A tryptophan sits among the leucine, isoleucine and valine side chains of the binding site on this bacterial HigA-family addiction module antidote protein. Acidic residues flank the nonpolar patch, as do an arginine and an asparagine-bearing loop.

The target sequence is: MARKSEYPVTRNPKVAPTHPGEILREDVLPALGLSVQETARALRVSRQTLHRILAGTMGVSPEMAVRLGKFCGNGPGLWLRMQGVHDLWHAEQRMRDEVKHIPTRAA

The starting minibinder, 72 residues long, is: MSIVERVKEKIEKGEDVREELEEIQKDVPKRLGEIKKRYKLLKENMEKVKKNPSQMFAYLLFKHLLRKYGGL

Computed backbone of the complex, before any changes:
Amino acid sequence: MARKSEYPVTRNPKVAPTHPGEILREDVLPALGLSVQETARALRVSRQTLHRILAGTMGVSPEMAVRLGKFCGNGPGLWLRMQGVHDLWHAEQRMRDEVKHIPTRAA
Amino acid sequence: MSIVERVKEKIEKGEDVREELEEIQKDVPKRLGEIKKRYKLLKENMEKVKKNPSQMFAYLLFKHLLRKYGGL
């Protein structure tokens, strides 16, 4: 097991990782020429849910990752990992001071 | 066989590139050079790529990542 004192995502703090909704809003939907309404219908979700994901205010759940993975043809794993990397980076920024109080225990 | 050669073969055969996408997603900042090579390959073969949903999505994802991280 490799000994690590830091997480890879924290080594590049200047640019926040992409939220999955950002790719959908900026690249996927425009390239496919799809409205939010058409996309929500195809994904079988409410327009409100889709708007929140596109805005980055709602995360991609495992269920949504399955829907998007089928819709975009890239499988669910990519969507869920992208959301996880995004959330981890933001959590580490928020918790920078708190982590200083958490001890590291040797195994 | 290199990852670029694998992607090239899959483009020619019309196969999905999901595994190659997942591989690169694990460490995007360190893999920008690889992303750029794969993006160019997909763009050069757009006539085939746009017929395959997995390959088209890979193109759009790499374009986005290069715009976000490669505009250093």

All structures and binding effects described here come from computation rather than measurement.

Binder helix 4 lays F57, L60 and L61 on the patch around target W79, while its H64, R67 and K68 meet target E22, E26 and D27. Helix 2 runs past target N74, L78 and R81. Each mutant is made from, and compared with, the best design so far, called the parent.

The first mutant changes F to H at position 57, where the phenyl ring rests against target V28, C72, N74, L78 and W79. In silico, affinity falls far below that of the parent, and F57 stays. The mutant cannot be placed reliably on the target. A polar imidazole is probably costly to bury among these largely nonpolar neighbours.

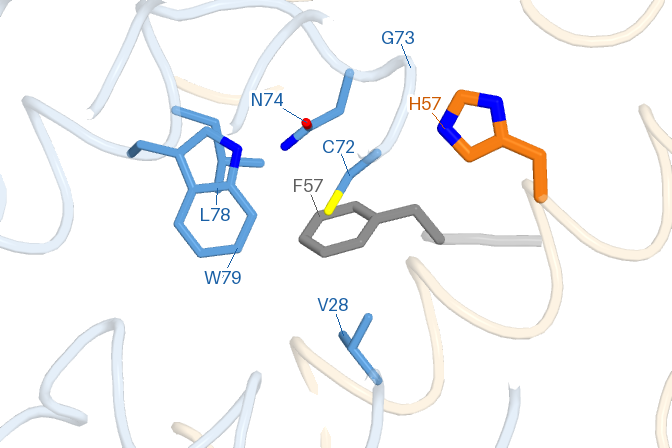
F to H at position 57, overlaid on the parent's pose, with the old side chain gray, the new one orange and target V28, C72, N74, L78 and W79 blue. Throughout, dashed lines are the polar contacts of just the one model drawn; only those that persist from model to model count as bonds in the text.

On helix 2, binder L21 touches target L78, and the substitution is L to Q at position 21. It appears to boost predicted binding, and the mutant becomes the parent. Glutamine keeps the L78 contact, and binder E22 gains a hydrogen bond to that residue's backbone. Glutamine may suit the edge of the patch because its methylenes can pack while its amide remains solvated.

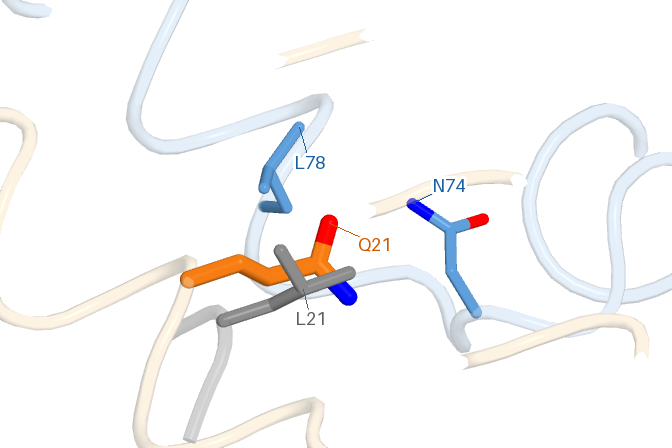
L to Q at position 21, with target N74 and L78.

Besides making that hydrogen bond, binder E22 lies against target G77 and L78 and forms a salt bridge with R81. With E to N at position 22, the modelled interaction is preserved, and the parent stands. Asparagine only rests against R81, which suggests that the glutamate's polar bonds bring little net benefit.

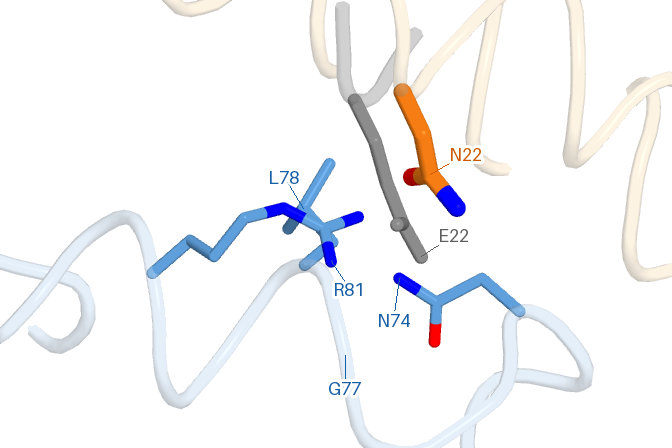
E to N at position 22, with target N74, G77, L78 and R81.

The change of L to V at position 60 shortens a side chain that meets target V28 and A31. Computed affinity declines, so leucine is kept. No dependable bound structure emerges. Valine's shorter reach and its β-branch, which is less favourable in a helix, could both contribute.

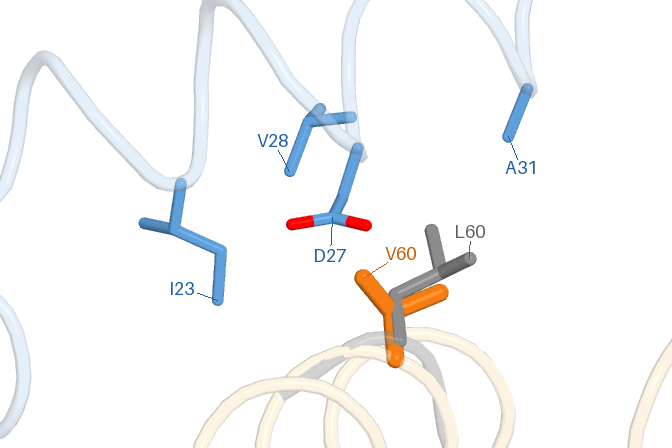
L to V at position 60, with target I23, D27, V28 and A31.

The next substitution, E to K at position 22, reverses the charge that pairs with target R81. It appears neutral for predicted binding and is not carried forward. Lysine only grazes R81, binder H64 stops packing against target D27, and binder Y69 loses a hydrogen bond to the target A16 backbone. Tolerance of the opposite charge again implies a dispensable salt bridge.

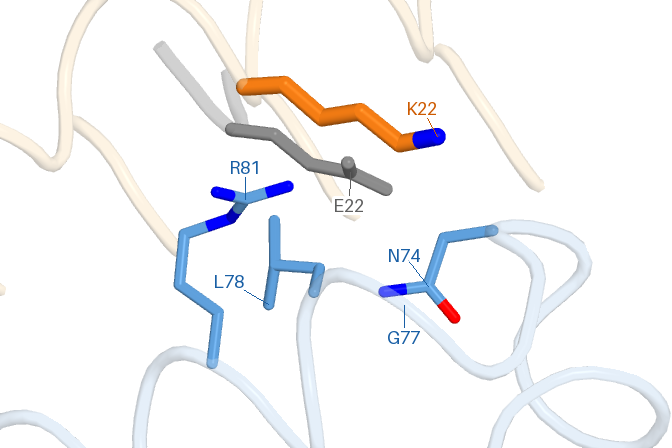
E to K at position 22, with target N74, G77, L78 and R81.

Binder L61 makes light contact with target I23, L78 and M82. With L to P at position 61, the modelled interaction is greatly weakened, and the parent is retained. The mutant has no well-defined placement. Proline lacks the amide hydrogen that a helix needs, so distortion of helix 4 is a likelier cause than the loss of such light contacts.

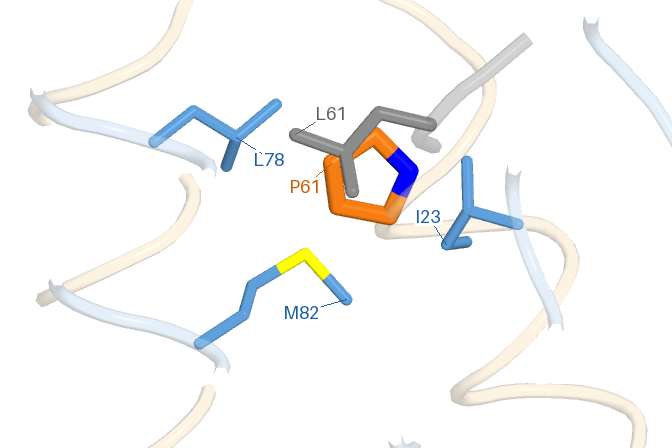
L to P at position 61, with target I23, L78 and M82.

The change of F to W at position 57 enlarges the ring lodged among target I23, V28, C72, N74, L78 and W79. In silico, affinity drops relative to the parent, which keeps F57. Tryptophan loses C72 but holds the other contacts. The indole may be too bulky to seat as well as a phenyl ring.

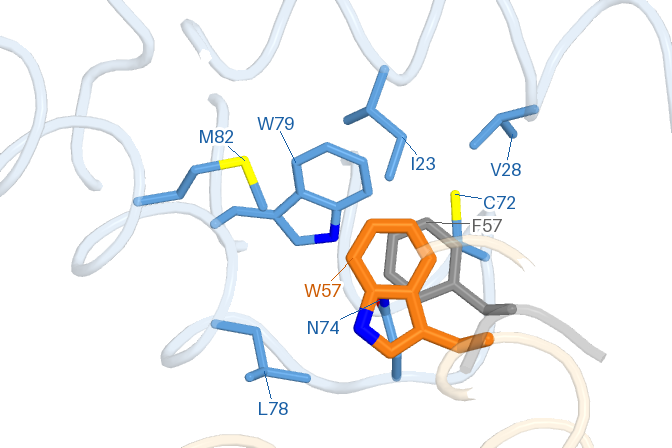
F to W at position 57, with target I23, V28, C72, N74, L78 and W79.

A double mutant combines E to F at position 22 with Y to M at position 69. The glutamate engages target G77, L78 and R81, and the tyrosine meets V15 and the A16 backbone. The pair appears to compromise predicted binding and is dropped. Binder F22 lies against target G77 and R81, and M69 still touches target V15, but the polar bonds of both old residues are gone, as is the hydrogen bond from binder H64 to target T18. Neither substitution can be blamed alone.

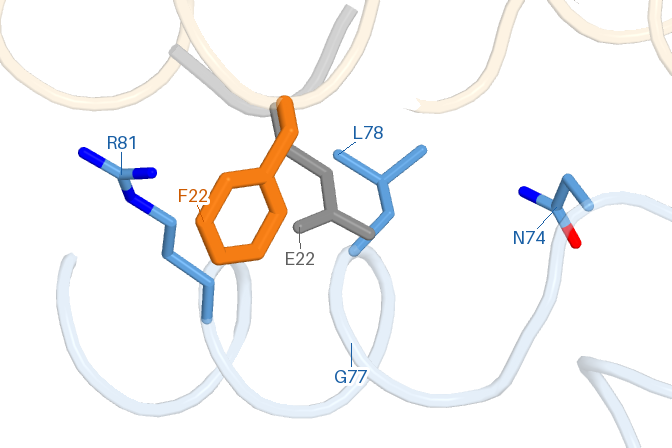
E to F at position 22, with target N74, G77, L78 and R81.

Binder K26, on helix 2, has no persistent contact with the target. With K to E at position 26, the computed interaction is strengthened, giving a new parent. The glutamate merely brushes target V85, and binder Y69 loses its hydrogen bond to target A16, so contacts do not explain the gain. A negative charge may be better suited to the neighbourhood of target R81.

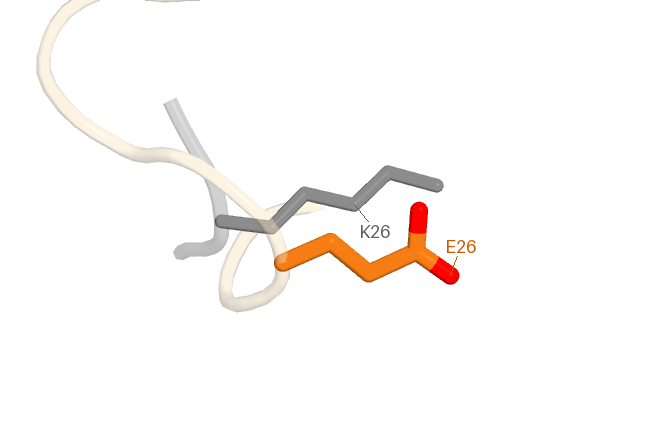
K to E at position 26, with no target residue near enough to draw.

The next mutant pairs R to N at position 18 with M to F at position 56. The arginine lies along target N74 and G75, while the methionine makes no lasting contact. In silico, affinity improves, and both substitutions are carried forward. Binder N18 sits against target N74 and hydrogen bonds to its backbone, F56 reaches target A31, and Y69 regains its bond to target A16. Either the anchoring of the loop or the added nonpolar contact could be responsible.

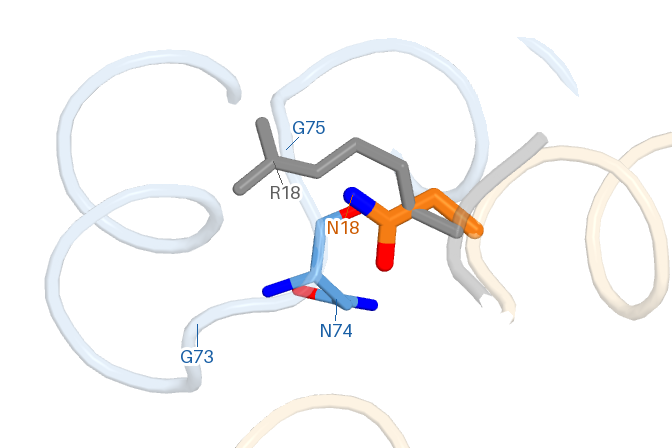
R to N at position 18, with target G73, N74 and G75.

The change of D to E at position 27 lengthens a binder loop residue that has no stable partner on the target. It appears to impair predicted binding, so aspartate stays. Glutamate finds no partner either, and the contacts leave the result unexplained. The shorter side chain may better support the turn between helices.

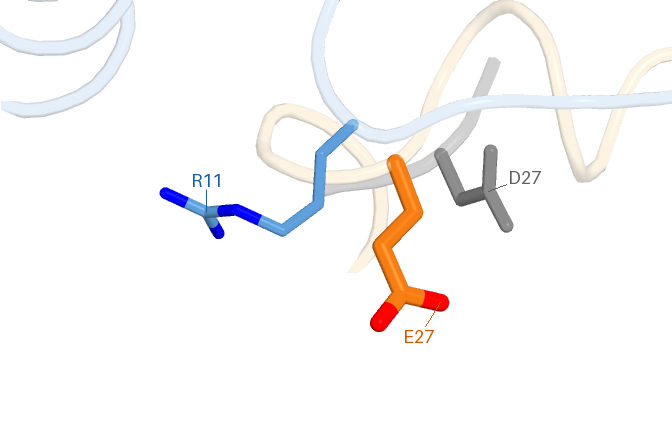
D to E at position 27, with target R11.

Binder P29, on helix 3, rests against target N12. With P to Q at position 29, the modelled interaction is weakened, and proline is kept. Glutamine only skims target T10, N12 and V15, although binder E22 gains a hydrogen bond to the target L78 backbone. Proline is often favourable at the start of a helix, and its rigidity may steady this corner.

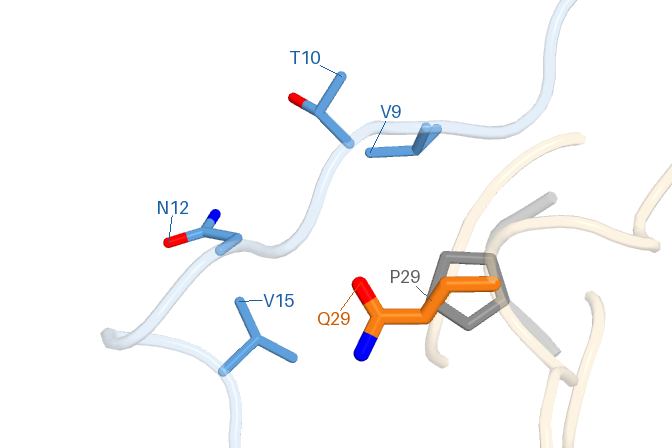
P to Q at position 29, with target V9, T10, N12 and V15.

Another double mutant carries Q to F at position 21 and S to E at position 54. In this parent, the glutamine hydrogen bonds to target N74 and touches L78, while the serine grazes C72 and G73. Computed affinity falls sharply, and neither substitution is kept. Binder F21 meets target L78 and M82 but cannot make the hydrogen bond, E54 lies against target N74, and F57 loses target I23. The lost bond, the new charge or a shift in packing might each contribute.

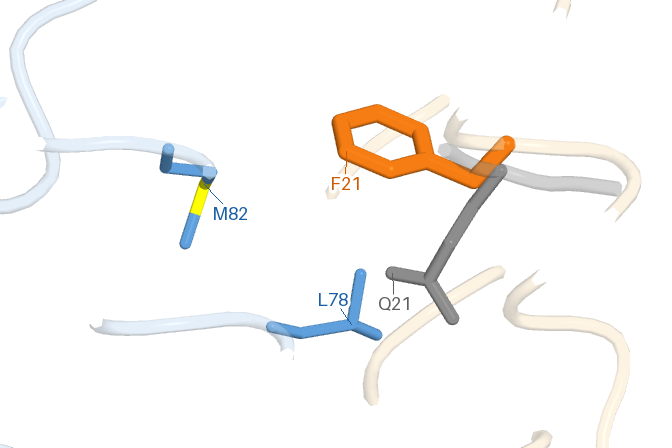
Q to F at position 21, with the parent overlaid on the mutant's pose beside target L78 and M82.

Binder H64 hydrogen bonds to target T18 and D27 and also contacts target E22 and I23. Changing H to V at position 64 appears to compromise predicted binding severely, so histidine stays. Valine touches only target I23 and D27. Binder K63 gains a salt bridge to target D27, but Q21 loses its bond to target N74 and R67 its bridge to target E26. Histidine probably fixes the helix in place through polar bonds that valine cannot form.

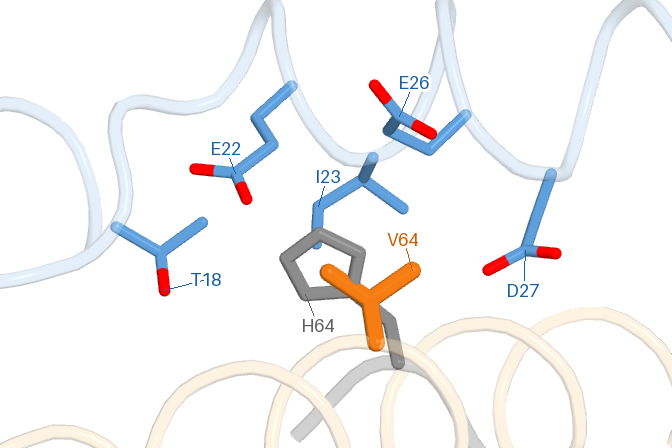
H to V at position 64, with target T18, E22, I23, E26 and D27.

On helix 3, binder R38 makes no sustained contact with the target. With R to L at position 38, the modelled interaction is strengthened, and this mutant becomes the parent. Leucine also stays off the target, while binder Q25 gains contact with target M82 and Y69 loses its bond to target A16. The effect is presumably indirect, perhaps through better packing of the binder's own helices.

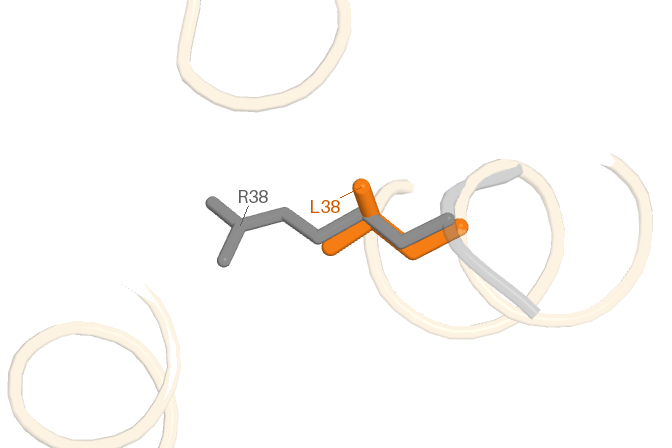
R to L at position 38, with no target residue near enough to draw.

The change of N to H at position 18 replaces the side chain that hydrogen bonds to the target N74 backbone. In silico, affinity is on par with the parent, which is retained. Histidine reproduces both the bond and the packing, and binder P53 now touches target G73. Either polar side chain seems able to serve this loop.

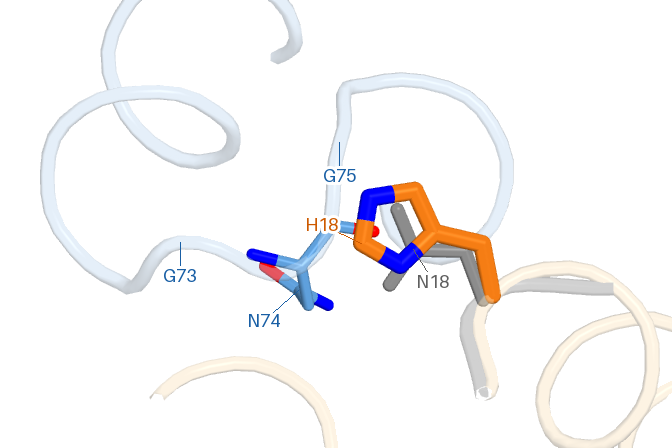
N to H at position 18, with target G73, N74 and G75.

The substitution of F to V at position 57 removes the ring that contacts target I23, V28, C72, N74, L78 and W79. It appears neutral for predicted binding, and the parent stands. Valine keeps only C72 and N74, while binder S54 gains contact with N74. Contacts alone do not account for this tolerance. Set beside histidine and tryptophan, valine suggests that being nonpolar and not oversized matters more than being aromatic, although those mutants had earlier parents.

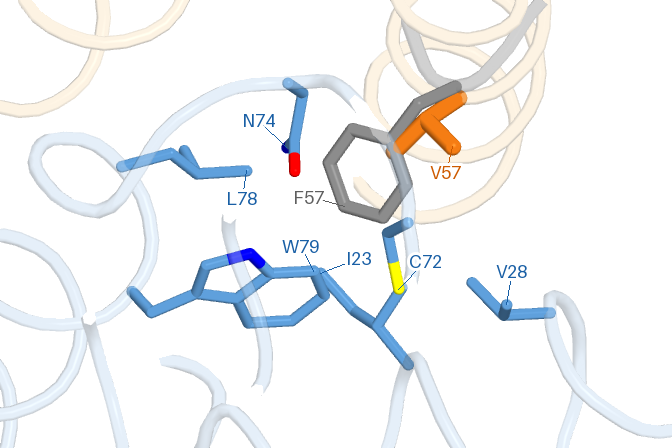
F to V at position 57, with target I23, V28, C72, N74, L78 and W79.

The best design of the series carries L to Q at position 21, K to E at position 26, R to N at position 18, M to F at position 56 and R to L at position 38. It is predicted to bind far better than the starting design, and its interface is modelled with confidence.

Its sequence is: MSIVERVKEKIEKGEDVNEEQEEIQEDVPKRLGEIKKLYKLLKENMEKVKKNPSQFFAYLLFKHLLRKYGGL

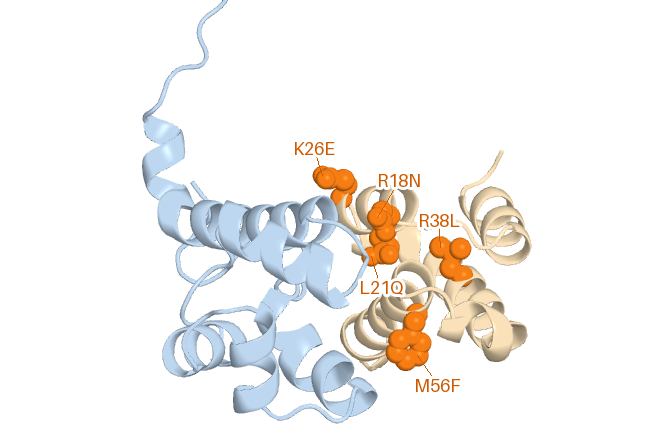
The final complex, with the target pale blue, the binder pale orange and side chains that differ from the start as orange spheres.

For this target, the predictions favor an unbroken helix 4 with a nonpolar face. Binder F57 covers the patch around target V28, L78 and W79, supported by L60, L61 and F56. Position 57 accepts phenylalanine or, in the final background, valine, whereas position 60 prefers leucine to valine. Farther along, the helix does best with histidine at 64, bonding to target T18 and D27. Binder R67 pairs with target E26 and D27, and K68 with target E22, though neither basic residue is varied here.

On helix 2, the predictions favor polar side chains: asparagine or histidine at 18 and glutamine at 21 for target N74, and glutamate rather than lysine at 26, which forms a salt bridge with target R81 in the final model. Position 22 tolerates glutamate, asparagine or lysine. Outside the main interface, the binder fares better with D27, P29 and L38. The choices to avoid are a polar or oversized ring at 57, valine at 60 or 64, proline at 61, and the pairings of F21 with E54 and F22 with M69.